Designing an antibody against a DUF2917 domain-containing protein from Sulfuritalea sp.

Target sequence: MPTAQTLLLHPDRPLCLDAARGAELRVDAGIVWITVGGVAGDVFLAAGECYRVPGRGRVLAEAMRGTASVRLESAARRAIPIRFEAA

Starting antibody Fv, numbered sequentially along each chain: VH: EVQLVQSGAEVKKPGASVKVSCKASGYDFLDDGISWVRQAPGQRLEWMGYIYPYFNIAKYNEKFTGRVTITRDTSASTAYMELSSLRSEDTAVYYCARLSEYETPILTVALDYWGQGTLVTVSS VL: DIQMTQSPSSLSASVGDRVTITCRASQDISKKLNWYQQKPGKAPKLLLYYASNLESGVPSRFSGSGSGTDYTLTISSLQPEDFATYFCQQTYRLPFTFGGGTKVEIK

All structures and outcomes here come from comparing predicted complexes and are computed rather than measured.

Problem: Would swapping the starting design, our first reference, for the heavy Y50F and heavy L107M variant improve predicted binding?

Solution: No, it is a large setback, with no reliable pose. Phenylalanine lacks the hydroxyl that heavy Tyr50 offers the backbone of target Ala47. Methionine puts a flexible chain where branched heavy Leu107 rests against target Leu8, Ala29 and Thr67 through Ser69. Either change could be responsible.

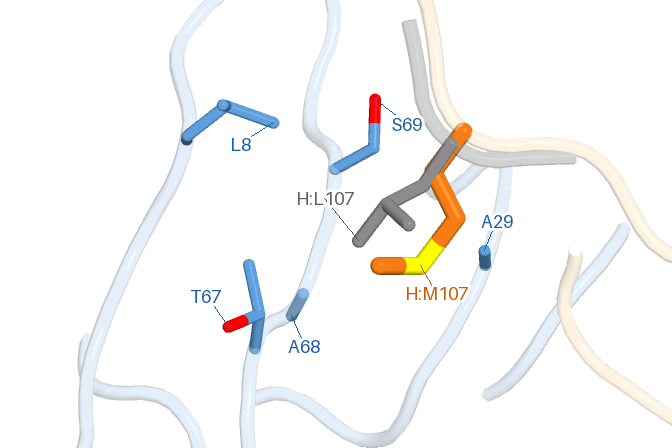
Heavy L107M on the earlier pose, near target Leu8, Ala29 and Thr67 through Ser69, with the old side chain gray, the new orange and the target blue. In every panel, a dashed line is a polar contact in that particular model; some don't hold up in repeat predictions, and the text doesn't count them.

Problem: Is there any predicted binding penalty from heavy T104A and light K32R?

Solution: None; it is a bonus, and this variant becomes the reference. Light Arg32 keeps lysine's salt bridge to target Asp28, although it nears the positive target Arg71. Heavy position 104 has no lasting contact either way. Arginine's broad charged group may suit the aspartate, but the contacts do not settle which replacement helps.

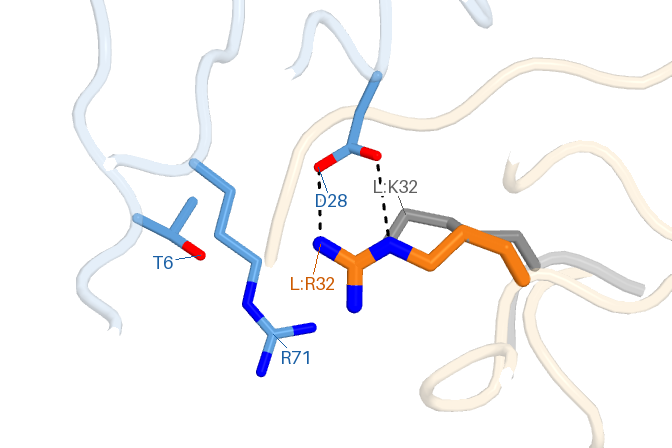
Light K32R with target Thr6, Asp28 and Arg71.

Problem: True or false: heavy L30D and heavy Y50L weaken predicted binding.

Solution: True, severely, and no dependable pose emerges. Heavy Leu30 only grazes target Arg65, whereas heavy Tyr50 lies against target Ala46 and Ala47 and hydrogen-bonds to the latter's backbone. Leucine has neither ring nor hydroxyl, making Y50L the likelier cause.

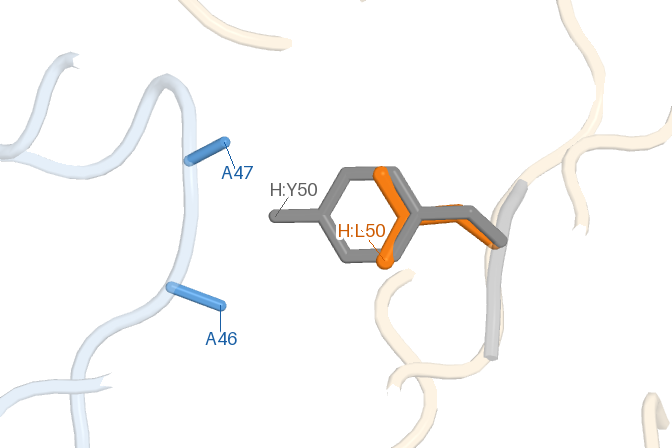
Heavy Y50L on the earlier pose, with target Ala46 and Ala47.

Problem: Is the heavy D32N and light K31N variant predicted to bind better than, worse than or the same as the reference?

Solution: About the same, so the reference stands. Each replacement removes a charge from a position that has no steady hold on the target before or after.

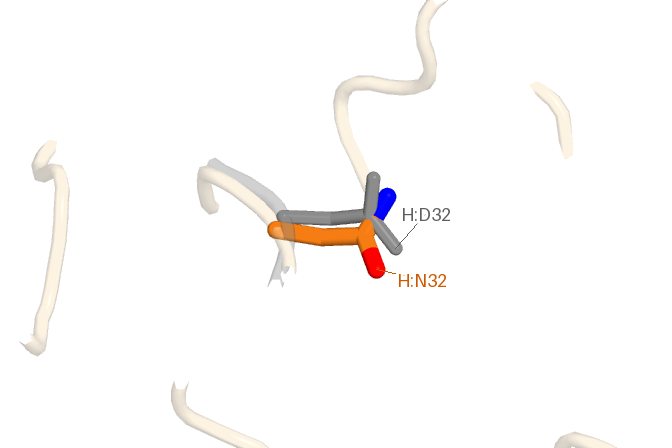
Heavy D32N, with no target residue close enough to draw.

Problem: Is the heavy L30M and light F96Y variant predicted to be a poorer binder?

Solution: No, a roughly equivalent one, and it is not kept. Heavy Met30 brushes target Arg65 as leucine does. Light Phe96 sits against target Ala47 and Gly48; tyrosine retains the Gly48 contact and hydrogen-bonds to the Ala47 backbone. Meanwhile heavy Val109 loses target Ala47 and light Leu94 loses target Glu49, perhaps offsetting the new bond.

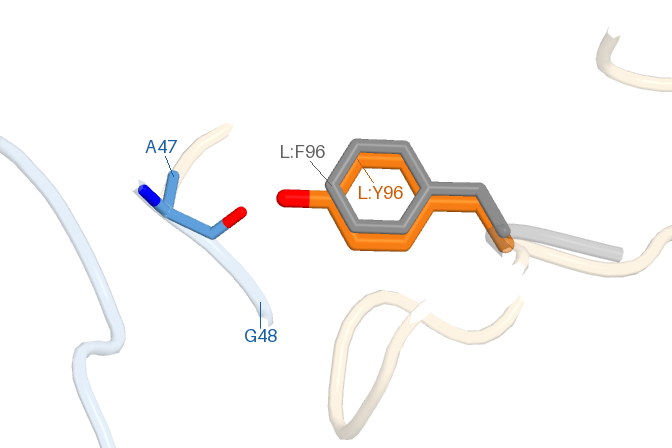
Light F96Y with target Ala47 and Gly48.

Problem: Would adopting heavy T108A and light R32N improve predicted binding?

Solution: No, it is a setback. Short, neutral light Asn32 gives up the salt bridge to target Asp28 and hardly reaches it. Heavy position 108 skims target Asp28 and Ala29 with either residue. The lost charge pair probably matters more than any relief from repulsion by target Arg71.

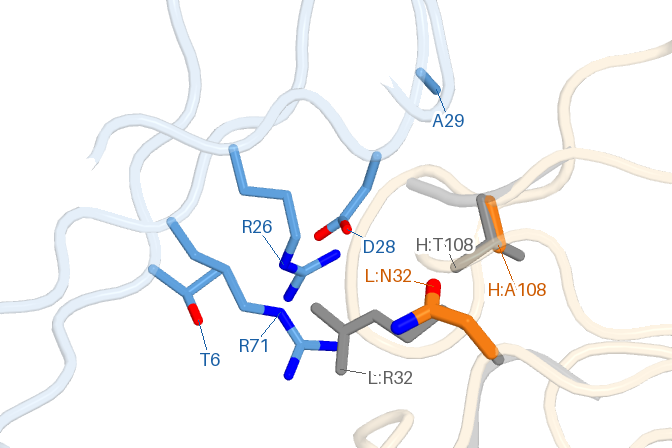
Light R32N and heavy T108A with target Thr6, Arg26, Asp28, Ala29 and Arg71.

Problem: Do heavy L30P and light S30V carry a predicted binding penalty?

Solution: None to speak of, and no bonus, so the reference stays. Light Val30 trades serine's hydrogen bond to target Arg71 for nonpolar contact with it, apparently an even exchange. Heavy Pro30, like leucine, only grazes target Arg65.

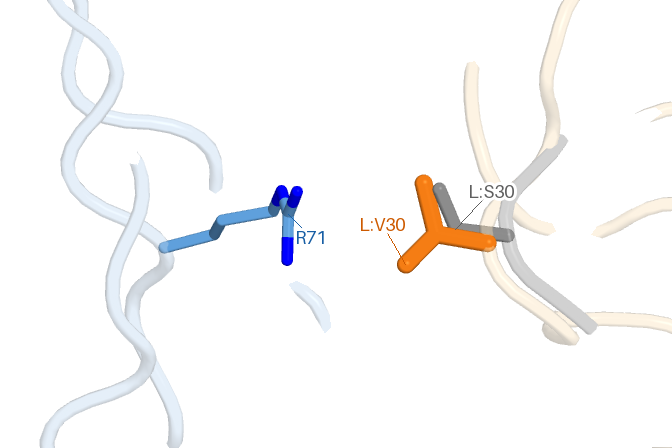
Light S30V with target Arg71.

Problem: True or false: heavy L107Y and light S30V make a weaker predicted binder.

Solution: True. Light Val30 again rests on target Arg71, and its earlier tolerance points to L107Y. Heavy Tyr107 keeps leucine's contacts with target Ala29, Thr67 and Ser69 and adds target Leu8, missing in the current reference. A large ring may fit this patch poorly, though the contacts alone do not show why.

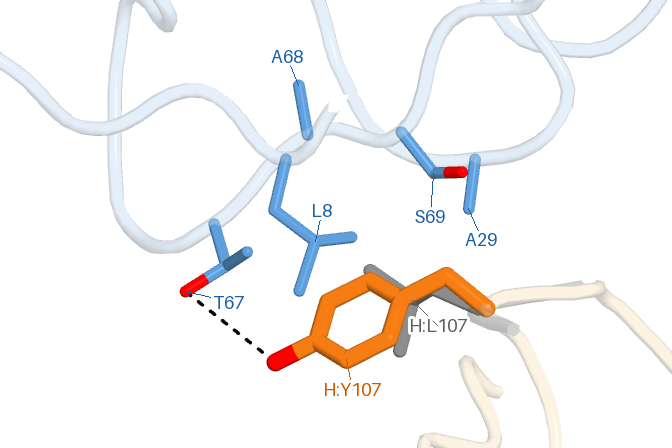
Heavy L107Y with target Leu8, Ala29 and Thr67 through Ser69.

Problem: With heavy Y50M and heavy L107Q, is predicted binding better, worse or the same?

Solution: Worse. Heavy Met50 loses the hydrogen bond to target Ala47 and scarcely meets that residue or Ala46. Polar heavy Gln107 touches target Leu8 and Ser69 but lets go of Ala29 and Thr67. Heavy Ile106 also leaves target Thr6, while heavy Ile57 gains target Phe44. Both replacements loosen their own contacts, so either may contribute.

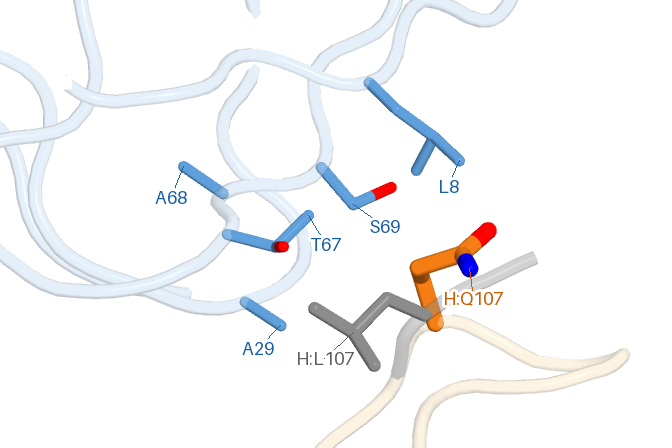
Heavy L107Q with target Leu8, Ala29 and Thr67 through Ser69.

Problem: Is the heavy Y50D and light F96E variant a poorer predicted binder than the reference?

Solution: Yes, far poorer, with no trustworthy pose. The original rings together cover target Ala46, Ala47 and Gly48. Putting two acids there probably costs packing and strands negative charges against a stretch with no positive side chain.

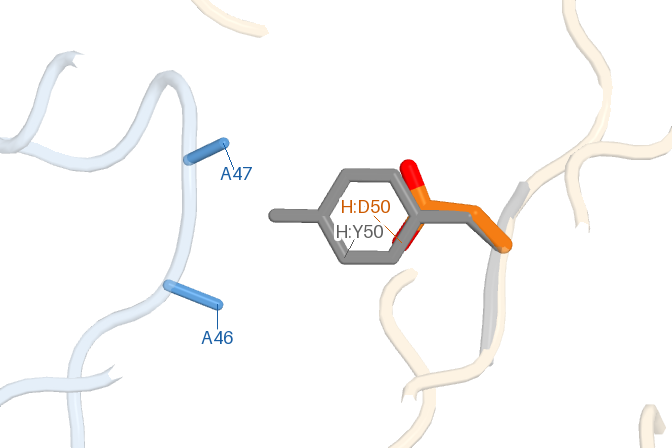
Heavy Y50D on the earlier pose, with target Ala46 and Ala47.

Problem: Would switching to heavy L30G and heavy K59R improve predicted binding?

Solution: No, it is a major setback, and the pose becomes uncertain. Heavy Lys59 hydrogen-bonds to the backbone of target Phe44, lies along Ala46 and forms a salt bridge with Glu49. Arginine preserves the charge but may be too bulky here. Alternatively, glycine at heavy position 30 may loosen its loop.

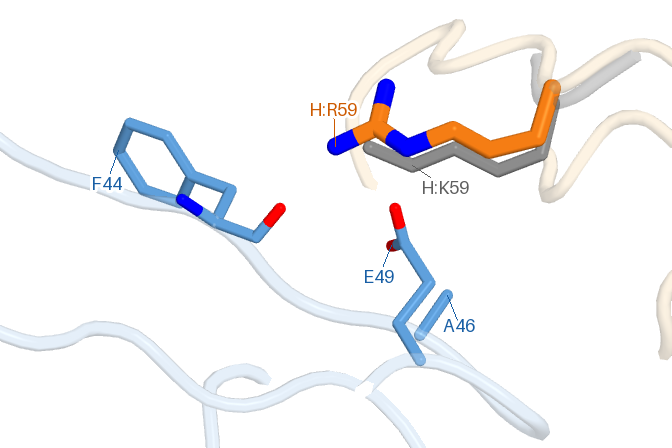
Heavy K59R on the earlier pose, with target Phe44, Ala46 and Glu49.

Problem: Is any binding penalty expected from heavy L30F and heavy I106T?

Solution: Essentially none, nor a bonus, and the reference is unchanged. Heavy Thr106 keeps isoleucine's contact with target Thr6 and adds a hydrogen bond to target Ser69, which may merely repay its hydroxyl's lost bonds to water. Heavy Phe30 remains marginal beside target Arg65.

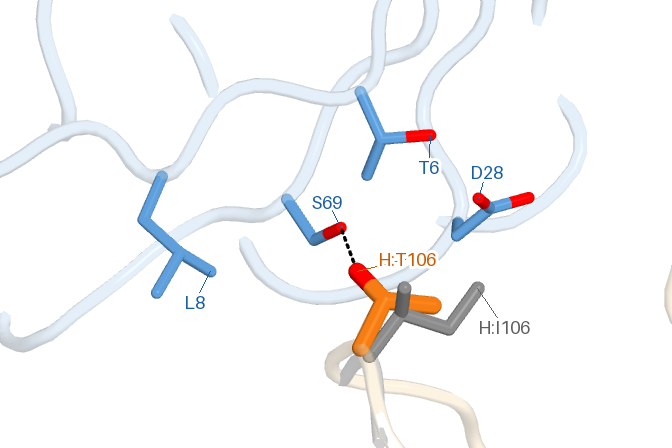
Heavy I106T with target Thr6, Leu8, Asp28 and Ser69.

Problem: True or false: heavy F55W and light F96V lower predicted affinity.

Solution: True, by a wide margin. Heavy Trp55 covers target Ile31, Met64 and Arg65 just as phenylalanine does. The smaller light Val96, however, loses target Ala47 and Gly48, and light Tyr92 loses its hydrogen bond to target Arg26. The missing ring seems the likelier cause, though tryptophan's bulk could contribute.

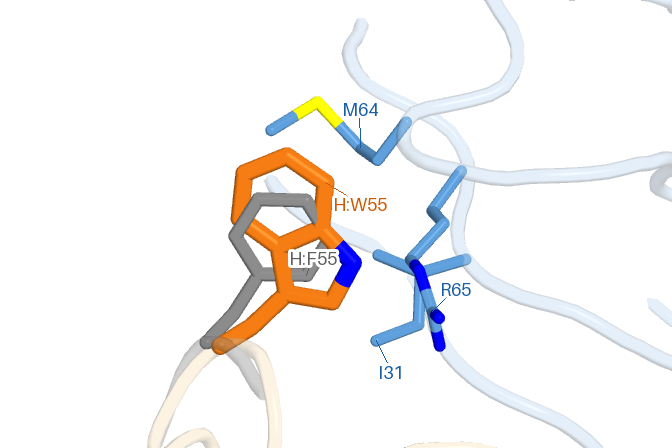
Heavy F55W with target Ile31, Met64 and Arg65.

Problem: Do light K31N and light R93E leave predicted binding better, worse or the same?

Solution: Better, and both enter the reference. Light Arg93 places a positive charge beside target Arg26; glutamate turns that repulsion into a salt bridge. Light Asn31 makes no steady contact and appears in an earlier neutral variant, so the charge reversal probably supplies the gain.

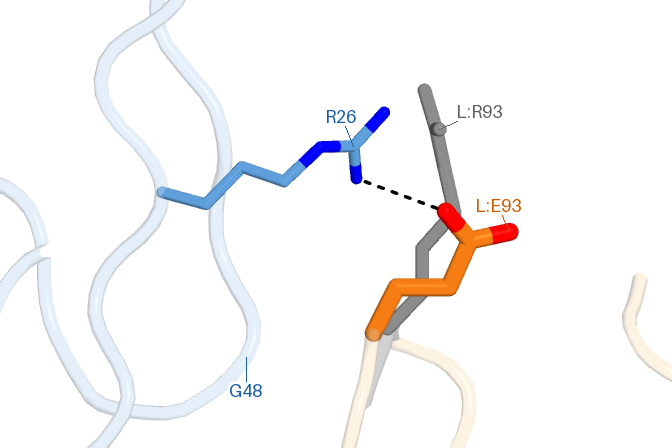
Light R93E with target Arg26 and Gly48.

Problem: Is the heavy F55Y and light E93Q variant expected to be a poorer binder?

Solution: Yes. Neutral light Gln93 reduces the salt bridge with target Arg26 to a hydrogen bond. Heavy Tyr55 still touches target Met64 and gains a hydrogen bond to its backbone, but loses phenylalanine's contacts with target Ile31 and Arg65. Either trade could explain the decline.

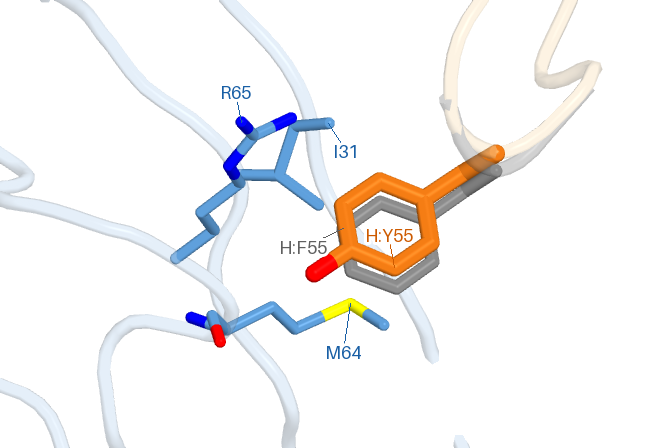
Heavy F55Y with target Ile31, Met64 and Arg65.

Problem: Would swapping the reference for the heavy Y102V and light N53S variant improve predicted binding?

Solution: Yes, and it becomes the reference. Neither position steadily touches the target before or after, so the effect looks indirect, perhaps a resettling of the loops. Heavy Asp28 gains a salt bridge to target Arg65, heavy Leu107 regains target Leu8, and heavy Glu101 moves its hydrogen bond from the backbone of target Gly30 to Thr67.

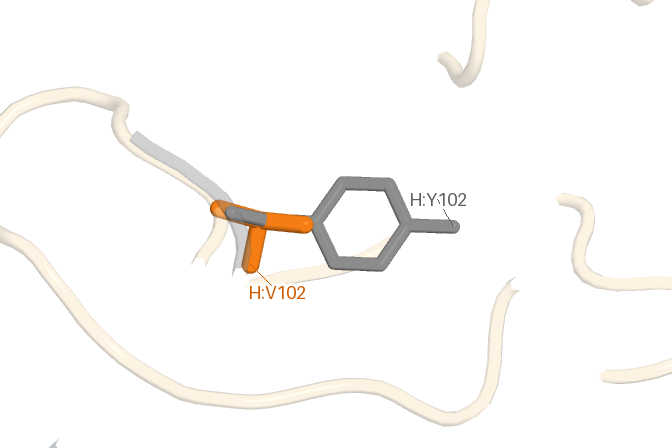
Heavy Y102V, with no target residue near enough to show.

Problem: Is there a predicted binding penalty from heavy T108E and light L94F?

Solution: Yes, a large one, so neither is kept. Heavy Thr108 now rests on target Asp28, and glutamate there brings two negative charges together, the probable cause. Light Phe94 preserves leucine's packing and backbone hydrogen bond with target Gly48. Heavy Glu101 also shifts from target Thr67 back to Gly30, and light Tyr92 gains a hydrogen bond to target Glu73.

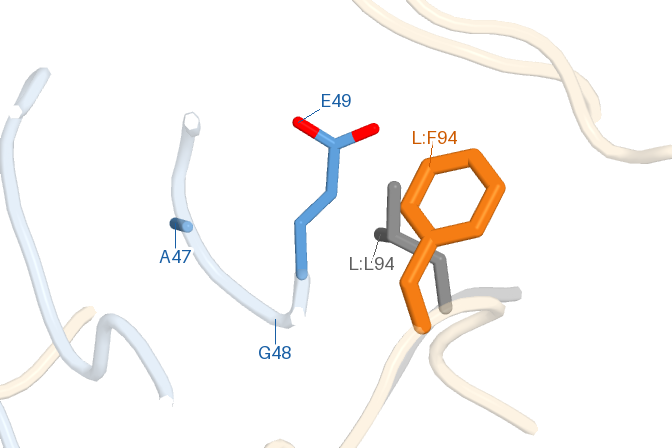
Light L94F with target Ala47, Gly48 and Glu49.

The best design carries heavy Y102V and T104A with light K31N, K32R, N53S and R93E. It is predicted to bind far better than the start, with a confidently modelled interface.

Final sequence: VH: EVQLVQSGAEVKKPGASVKVSCKASGYDFLDDGISWVRQAPGQRLEWMGYIYPYFNIAKYNEKFTGRVTITRDTSASTAYMELSSLRSEDTAVYYCARLSEVEAPILTVALDYWGQGTLVTVSS VL: DIQMTQSPSSLSASVGDRVTITCRASQDISNRLNWYQQKPGKAPKLLLYYASSLESGVPSRFSGSGSGTDYTLTISSLQPEDFATYFCQQTYELPFTFGGGTKVEIK

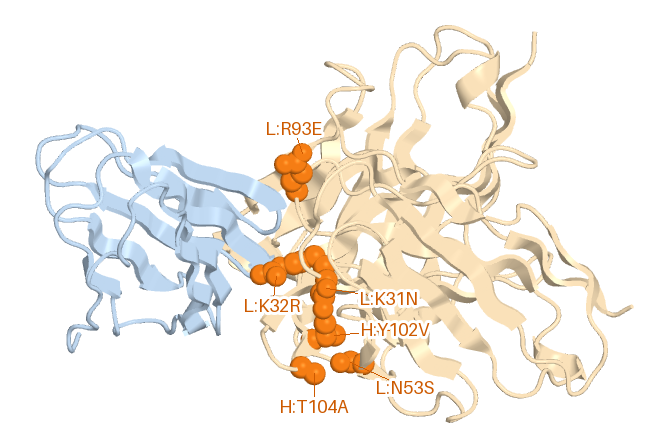
The final complex, target pale blue and binder pale orange, with side chains that differ from the start as orange spheres.

The predictions favor aromatic cover over target Ala46 through Gly48: tyrosine at heavy 50, bonding to the Ala47 backbone, and phenylalanine or tyrosine at light 96, beside the backbone bond from light Leu94 to target Gly48. They also favor keeping heavy Leu107 against target Leu8, Ala29 and Thr67 through Ser69, and heavy Tyr52 and Phe55 over target Ile31.

Around these contacts, the predictions favor opposite charges: light Glu93 for target Arg26, light Arg32 for target Asp28, heavy Lys59 for target Glu49, and heavy Asp28 and Asp31 for target Arg65. Light 30 and heavy 106 appear more forgiving, as does heavy 30 with leucine, methionine, proline or phenylalanine.

Since replacements come in pairs, the cautions are inferences: avoid losing the rings at heavy 50 and light 96, placing an acid beside target Asp28 or a base at light 93, and assuming that a similar side chain can stand in at heavy 55, 59 or 107.